# Mutations in a minibinder against a four helix bundle protein

A phenylalanine stands out on one helix of the target, a four helix bundle protein from Candidatus Peregrinibacteria, in a site that mixes aliphatic side chains with lysines and arginines. The binder is a helical miniprotein of 63 residues. All structures and binding changes here are computational predictions, not observations.

Target sequence: MITTSSTPTHTTGTAQKGDRTAQRNLAERTSKFAYNVRTFVRRTPKTLASMGDCRRLARSSGEIGSSYLQADIAPSREAFLFHITDCCREARQTGHWLHLLSGDLDEKGEQMHAKLVQEAGELEKIFGAILYKVRSKKKED

Starting binder sequence: SSDEGLTSAEQLARGERLLDEFVDEWRAAPKSERPAITARFRKIGEGNTIFRAMIRLFVLLNN

A model of the two together, with the target as the first chain:
């Protein structure tokens, strides 16, 4: 980043705070979410019912970030729109699989589960808002 | 989520405000000025990943 902003120049010399600022990149946020899902899946008890749901959860959570990366390199308007829509859909599905996996968790598992459910909902809201807000503004006359 | 500097609500609200401001200025301007306006707003909002996605999608849908 080569911003020559006249504001807080004191952060450029140390490079410590700039690297740790809020998630400024949806690719990083979605990747971290998928990582946290996999940590949850590894410690979740596996039954006949939950094994398949864990696979689906891991897959859907990974697809959010994968679809976002594809949107980032999309060659056309339609491809970009398709991939952002996919991000929203996969975030919604991830929340669904998480709700199916709410049983038989210890206290730590419950805490992880609650955070994942919240983040899945936030990601769905973010991608949905991107689609809705931009589409509501696309009228050009 | 623990790695955000802003809450999701704050990021979204800021992204939406930036898009509103961008679209207003972009529409009011002659078409020849629109690339410069777009570049300026990309810089203004570069710290907001939601706005970056919104402005990209807007430009793609309106060009």
């Amino acid at each position: 980043m080569i911003t020559t902003s006249s504001t807080p120049t004191h952060t450029t010399g140390t490079a410590q705070k700039g690297d740790r600022t809020a998630q400024r990149n949806l690719a990083e946020r979605t990747s971290k979410f998928a990582y946290n899902v996999r940590t949850f899946v590894r410690r979740t008890p596996k039954t006949l019912a939950s094994m398949g749901d864990c696979r689906r959860l891991a897959r859907s959570s990974g697809e959010i970030g994968s679809s976002y990366l594809q949107a980032d390199i999309a060659p056309s308007r339609e491809a970009f729109l398709f991939h952002i829509t996919d991000c929203c859909r996969e975030a919604r599905q991830t929340g669904h699989w998480l709700h199916l996996l709410s049983g038989d968790l210890d206290e730590k598992g419950e805490q992880m589960h609650a955070k994942l459910v919240q983040e899945a909902g936030e990601l769905e809201k973010i991608f949905g808002a991107i689609l809705y807000k931009v589409r509501s503004k696309k009228k050009e006359d | 989520s623990s790695d955000e500097g802003l809450t999701s609500a704050e990021q979204l609200a800021r992204g939406e405000r930036l898009l509103d401001e961008f679209v207003d200025e972009w529409r009011a301007a002659p078409k020849s000025e629109r690339p410069a306006i777009t570049a300026r707003f990309r810089k203004i909002g570069e710290g907001n990943t939601i706005f970056r996605a919104m402005i990209r999608l807007f430009v793609l849908l309106n060009n």

Binder helix 3 initially lies against target F80, I126, I130 and V134, while binder helix 1 runs along the target from E122 to K137. Mutations always refer to the binder, and each mutant is made from and compared with the best design so far.

## D20Y+R52Q+M54A

According to the model, D20Y+R52Q+M54A likely diminishes binding greatly. Binder D20 forms salt bridges with target K133 and K137, M54 rests against target I130, K133 and V134, and R52 only grazes target N25. The mutant has no reliable placement, plausibly because it gives up both charge pairing and hydrophobic bulk.

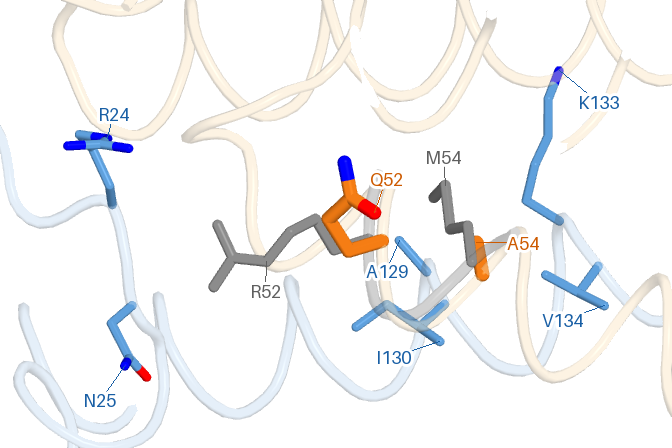
M54A and R52Q, overlaid on the earlier pose near target N25, I130 and V134, with old side chains gray, new ones orange and target residues blue. Each close-up shows one of several predicted models, with close polar atoms joined by dashes; some don't hold up in repeat predictions, and the text doesn't count them.

## D3L+L12A+R34E

The predicted outcome of D3L+L12A+R34E is a large loss of engagement. Binder L12, on helix 1, covers target K125 and A129, whereas D3 has no lasting contact and R34 just brushes target E140. No dependable complex emerges, and shortening the leucine is the likeliest cause, though it is not isolated.

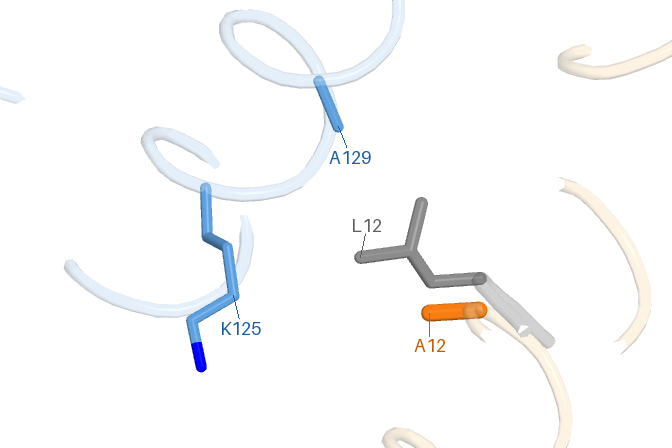
L12A, overlaid on the earlier pose beside target K125 and A129.

## D3Q+K43H+G47D

D3Q+K43H+G47D may well bind less tightly than the best design so far, the model suggests. Binder D3 and K43 have no steady partners, and loop residue G47 only skims target R24. The mutant's placement is uncertain, and these contacts do not explain the loss.

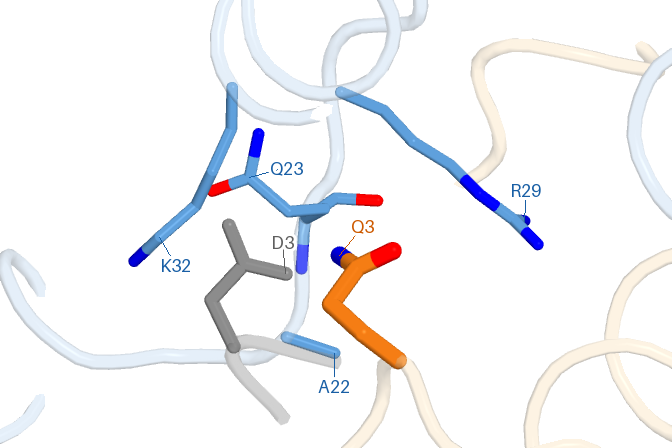
D3Q, overlaid on the earlier pose near target A22, Q23 and R29.

## D3E+R56I

The D3E+R56I mutant is expected to bind less avidly. Binder R56, on helix 3, hydrogen bonds to the backbone of target A71, D72 and A74, pairs with the D72 carboxylate and leans on F80. Isoleucine cannot supply those polar interactions, which probably matters more than the conservative loop mutation. No binding mode is clearly defined.

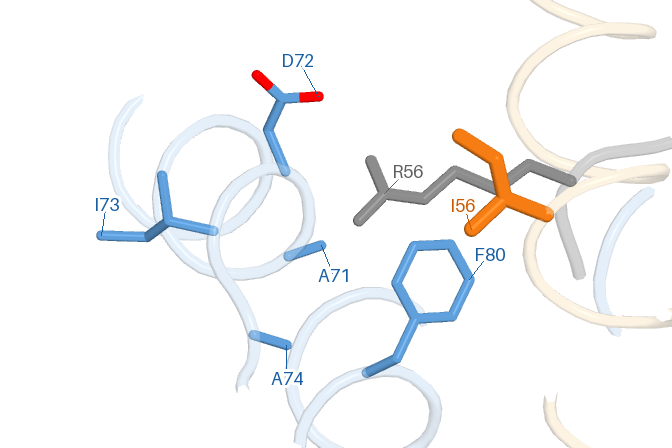
R56I beside target A71, D72, A74 and F80.

## E4D+R27K

With E4D+R27K, predicted binding is about on par with the best design so far. Binder position 4 stays free of the target. On helix 1, R27 hydrogen bonds to the backbone of target K137, while K27 instead forms a salt bridge with target D141. The trade appears even, and neither mutation is kept.

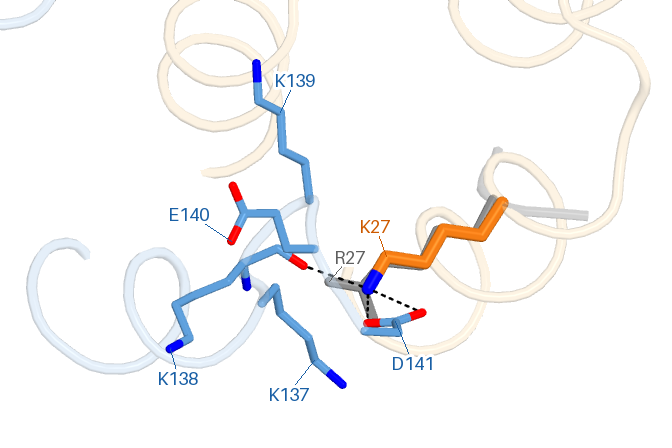
R27K beside target residues K137 through D141.

## R27S+I50W+F58A

All told, R27S+I50W+F58A binds far more weakly in the model, with no settled position. Binder I50 fits against target I126 and I130, where tryptophan may be too large. Binder R27 and F58 both contact target K137, which their shorter replacements may not reach. The starting design remains in place.

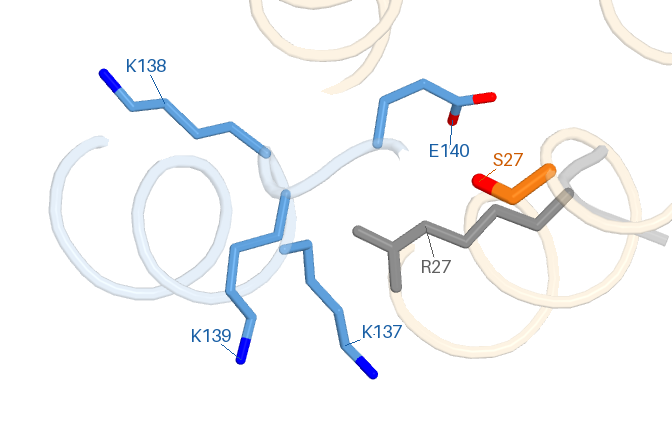
R27S, overlaid on the earlier pose near target K137, K138 and K139.

## G47D+N62Y

From what the model says, G47D+N62Y likely enhances binding, and both mutations are carried forward. Binder N62, at the end of helix 3, scarcely reaches target K137 to K139. Y62 lies against target V134, K137 and K138 and hydrogen bonds to the backbone of V134 and R135. Binder D47 has no stable contact, so the gain plausibly comes from the ring covering the valine and the lysines' hydrocarbon stems.

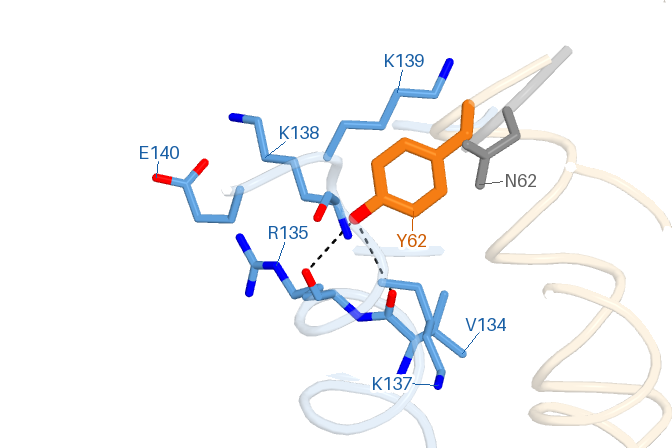
N62Y beside target V134, R135, K137 and K138.

## L6V+Y62R

The computed result of L6V+Y62R is a large loss of engagement, and the complex becomes ill-defined. Binder L6 has no persistent contact in the parent, which points to the removal of Y62. Arginine also brings positive charge toward target R135, K137 and K138, where repulsion is likely.

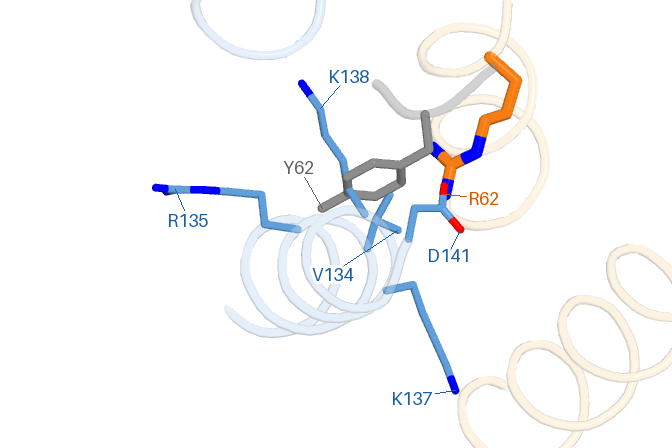
Y62R beside target V134, R135, K137 and K138.

## E4N+R56H+L57Q

E4N+R56H+L57Q may well bind much less tightly, as modelled, and cannot be placed reliably. Binder E4 has no regular partner, but L57 sits on target F80, I130 and V134, a nonpolar surface poorly suited to glutamine. Histidine is probably too short to reproduce the bonds from binder R56 to the target backbone.

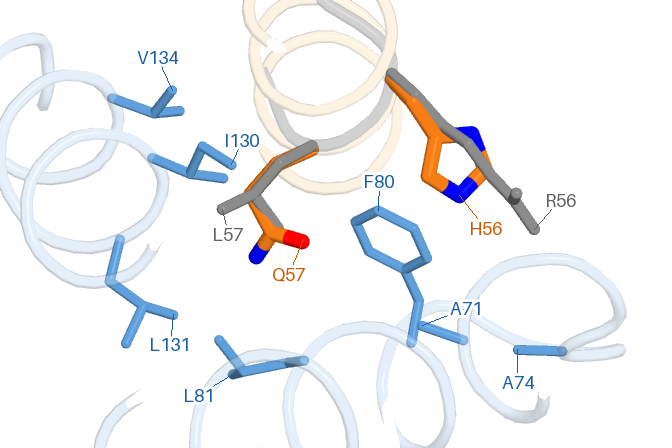
L57Q and R56H, overlaid on the earlier pose near target A71, F80 and V134.

## G5K+T7Q+Y62Q

By prediction, the G5K+T7Q+Y62Q mutant should bind far less avidly, and its orientation is unresolved. Binder loop residues G5 and T7 make no lasting contacts in the parent. Glutamine at binder position 62 can hydrogen bond but lacks the ring that covers target V134, K137 and K138, suggesting that polarity alone is insufficient.

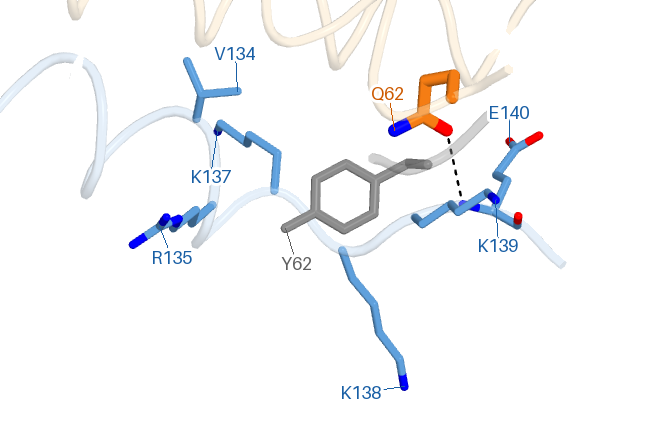
Y62Q beside target V134, K137 and K138.

## T49S+A53L

For T49S+A53L, the prediction is tighter binding, and this mutant becomes the best design so far. On binder helix 3, A53 touches only target I130, whereas L53 also reaches Y68, F80 and I84. Binder L57 gains target L81 and L131, while S49 keeps target L26 but releases N25. Leucine appears to fill vacant hydrophobic space, although the two mutations are not tested separately.

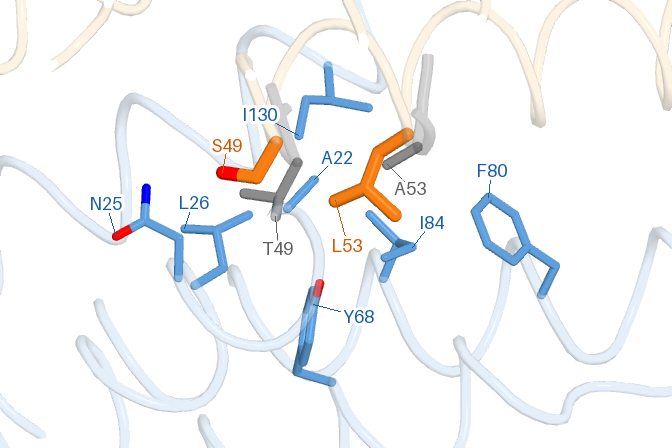
T49S and A53L among target L26, Y68, F80, I84 and I130.

## S49L+L57S+L60F

Overall, S49L+L57S+L60F is computed to bind much more weakly. Binder S57 retains target F80 and V134 but loses L81 and L131. Binder position 49 moves from target L26 to N25, and position 60 from target R77 to S76. The binder shifts, making some new contacts but separating its S8 from target R29 and its I50 from target I130. A poorer hydrophobic fit is a reasonable explanation.

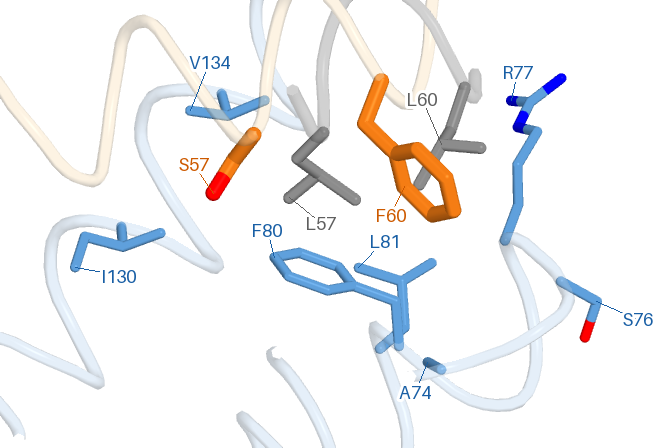
L57S and L60F beside target S76, R77, F80, L81 and V134.

## R56E+Y62W

The model indicates that R56E+Y62W likely diminishes binding. Binder E56 loses the arginine's hold on target A71, D72, A74 and F80, and may be repelled by D72. Binder W62 keeps a bond to the target V134 backbone and contact with K138, but no longer lies against V134 or K137. A new contact between binder L53 and target F127 apparently does not compensate.

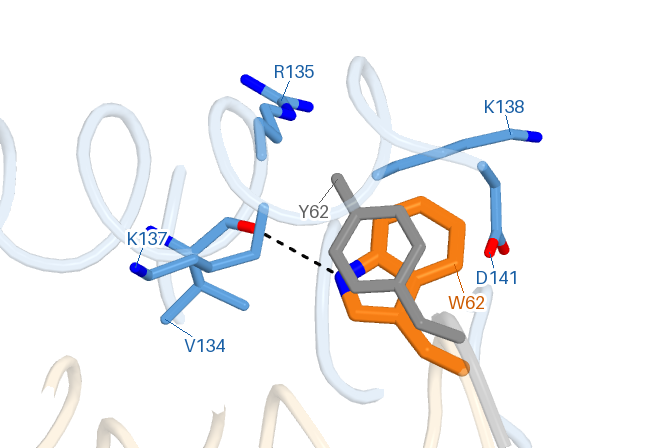
Y62W beside target V134, R135, K137 and K138.

## D20S+L53V+L60R

The modelled effect of D20S+L53V+L60R is a large loss of engagement, with a different binding mode. Binder S20 offers target K133 a hydrogen bond in place of the salt bridges. Binder V53 meets target A22 and L26, away from the leucine's pocket, and binder R60 keeps target F80 but exchanges R77 for the A74 backbone. Lost charge pairing and poorer pocket filling could both contribute.

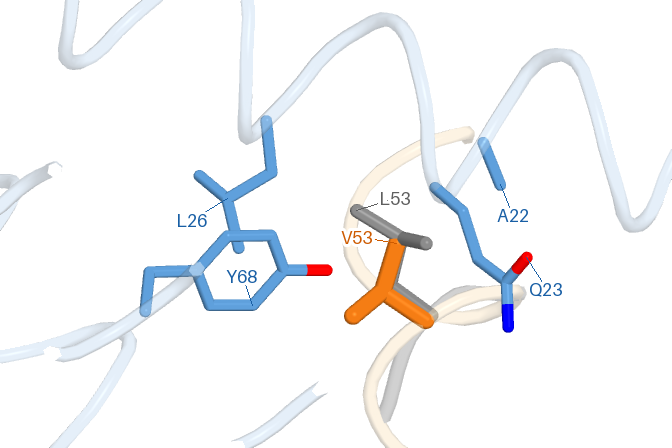
L53V near target A22, L26 and Y68, with the old binder overlaid on the new pose.

## E16W+S49Y

E16W+S49Y may well bind far less tightly, according to the calculation, which finds no convincing arrangement. In the parent, binder E16 lies along target K133 and binder S49 sits against target L26. Large aromatics may crowd these positions, and E16W also removes a negative charge beside a lysine.

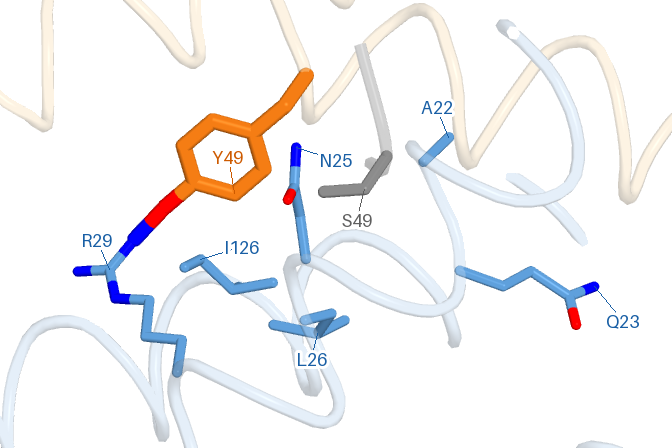
S49Y near target N25, L26, R29 and I126.

## R56I+Y62N

The R56I+Y62N mutant is predicted to bind much less avidly. Binder I56 still touches target F80 but loses the backbone hydrogen bonds. Binder N62 contacts target K138 and the K139 backbone, giving up V134, R135 and K137. Elsewhere, binder L19 loses target K137 while binder L53 gains target F127. Weakening both anchors on helix 3 probably accounts for the decline.

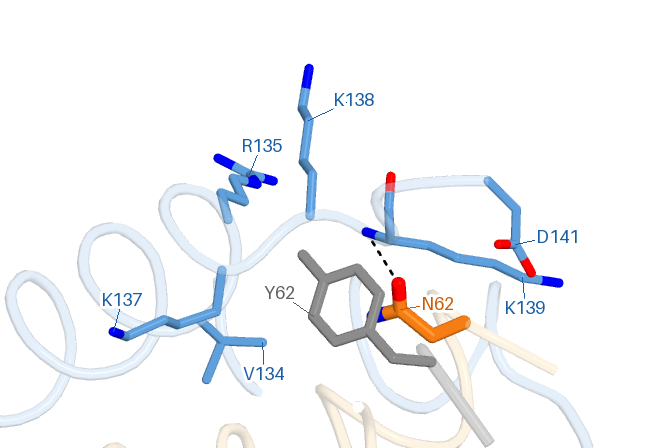
Y62N beside target V134, K137, K138 and K139.

## S1N+R42E+D47G

With S1N+R42E+D47G, the binder is likely tighter in the model, and all three mutations are kept. Binder N1 and the restored G47 each come into faint contact with target R24, while position 42, on helix 2, has no steady partner before or after. These contacts do not explain the gain.

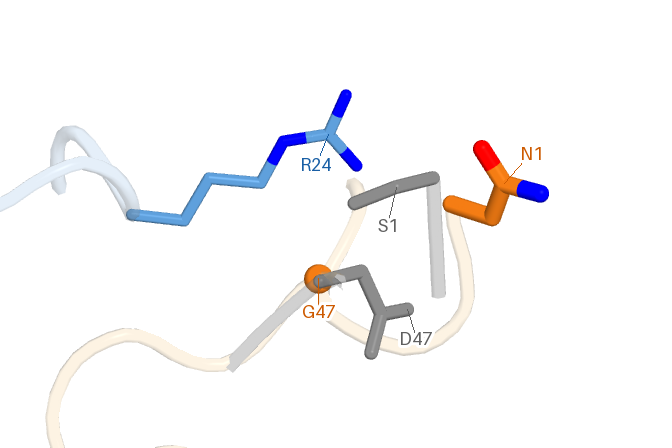
D47G and S1N near target R24, with the old binder overlaid on the new pose.

## The final design and the target's preferences

The best design overall is S1N+R42E+T49S+A53L+N62Y, with the sequence: NSDEGLTSAEQLARGERLLDEFVDEWRAAPKSERPAITARFEKIGEGNSIFRLMIRLFVLLYN

Its predicted binding is far better than that of the start, and its interface is modelled with confidence. Binder D3, L6, T7 and Q11, which initially lack steady contacts, now engage the target loop between D19 and R24.

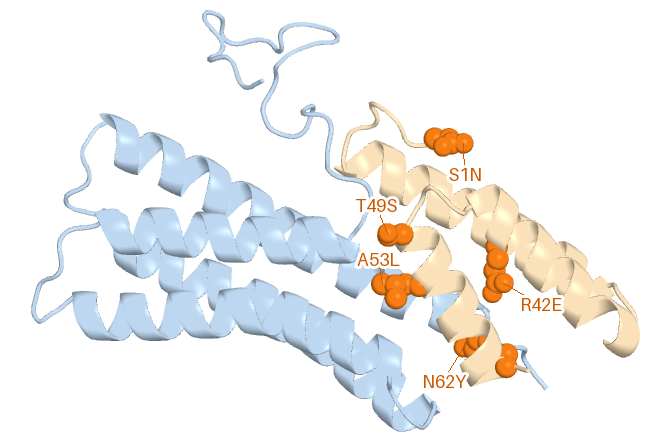
The final complex, with the target pale blue, the binder pale orange and side chains that differ from the start as orange spheres.

The predictions favor a hydrophobic face on binder helix 3, with I50, L53, M54, L57 and L60 covering the target surface around Y68, F80, I84, I130 and V134. Around it, they favor a small residue at binder position 49, arginine at 56 to bond with the target backbone near D72, and tyrosine at 62 to combine ring packing with hydrogen bonds near target V134. On helix 1, they favor leucine at 12 against target A129 and aspartate at 20 opposite target K133 and K137.

Because every mutant combines mutations, these preferences are inferences. With that limit, the predictions argue against shrinking the hydrophobic face or making it polar, placing bulky aromatics at binder positions 49 and 50, and replacing binder D20, R56 or Y62.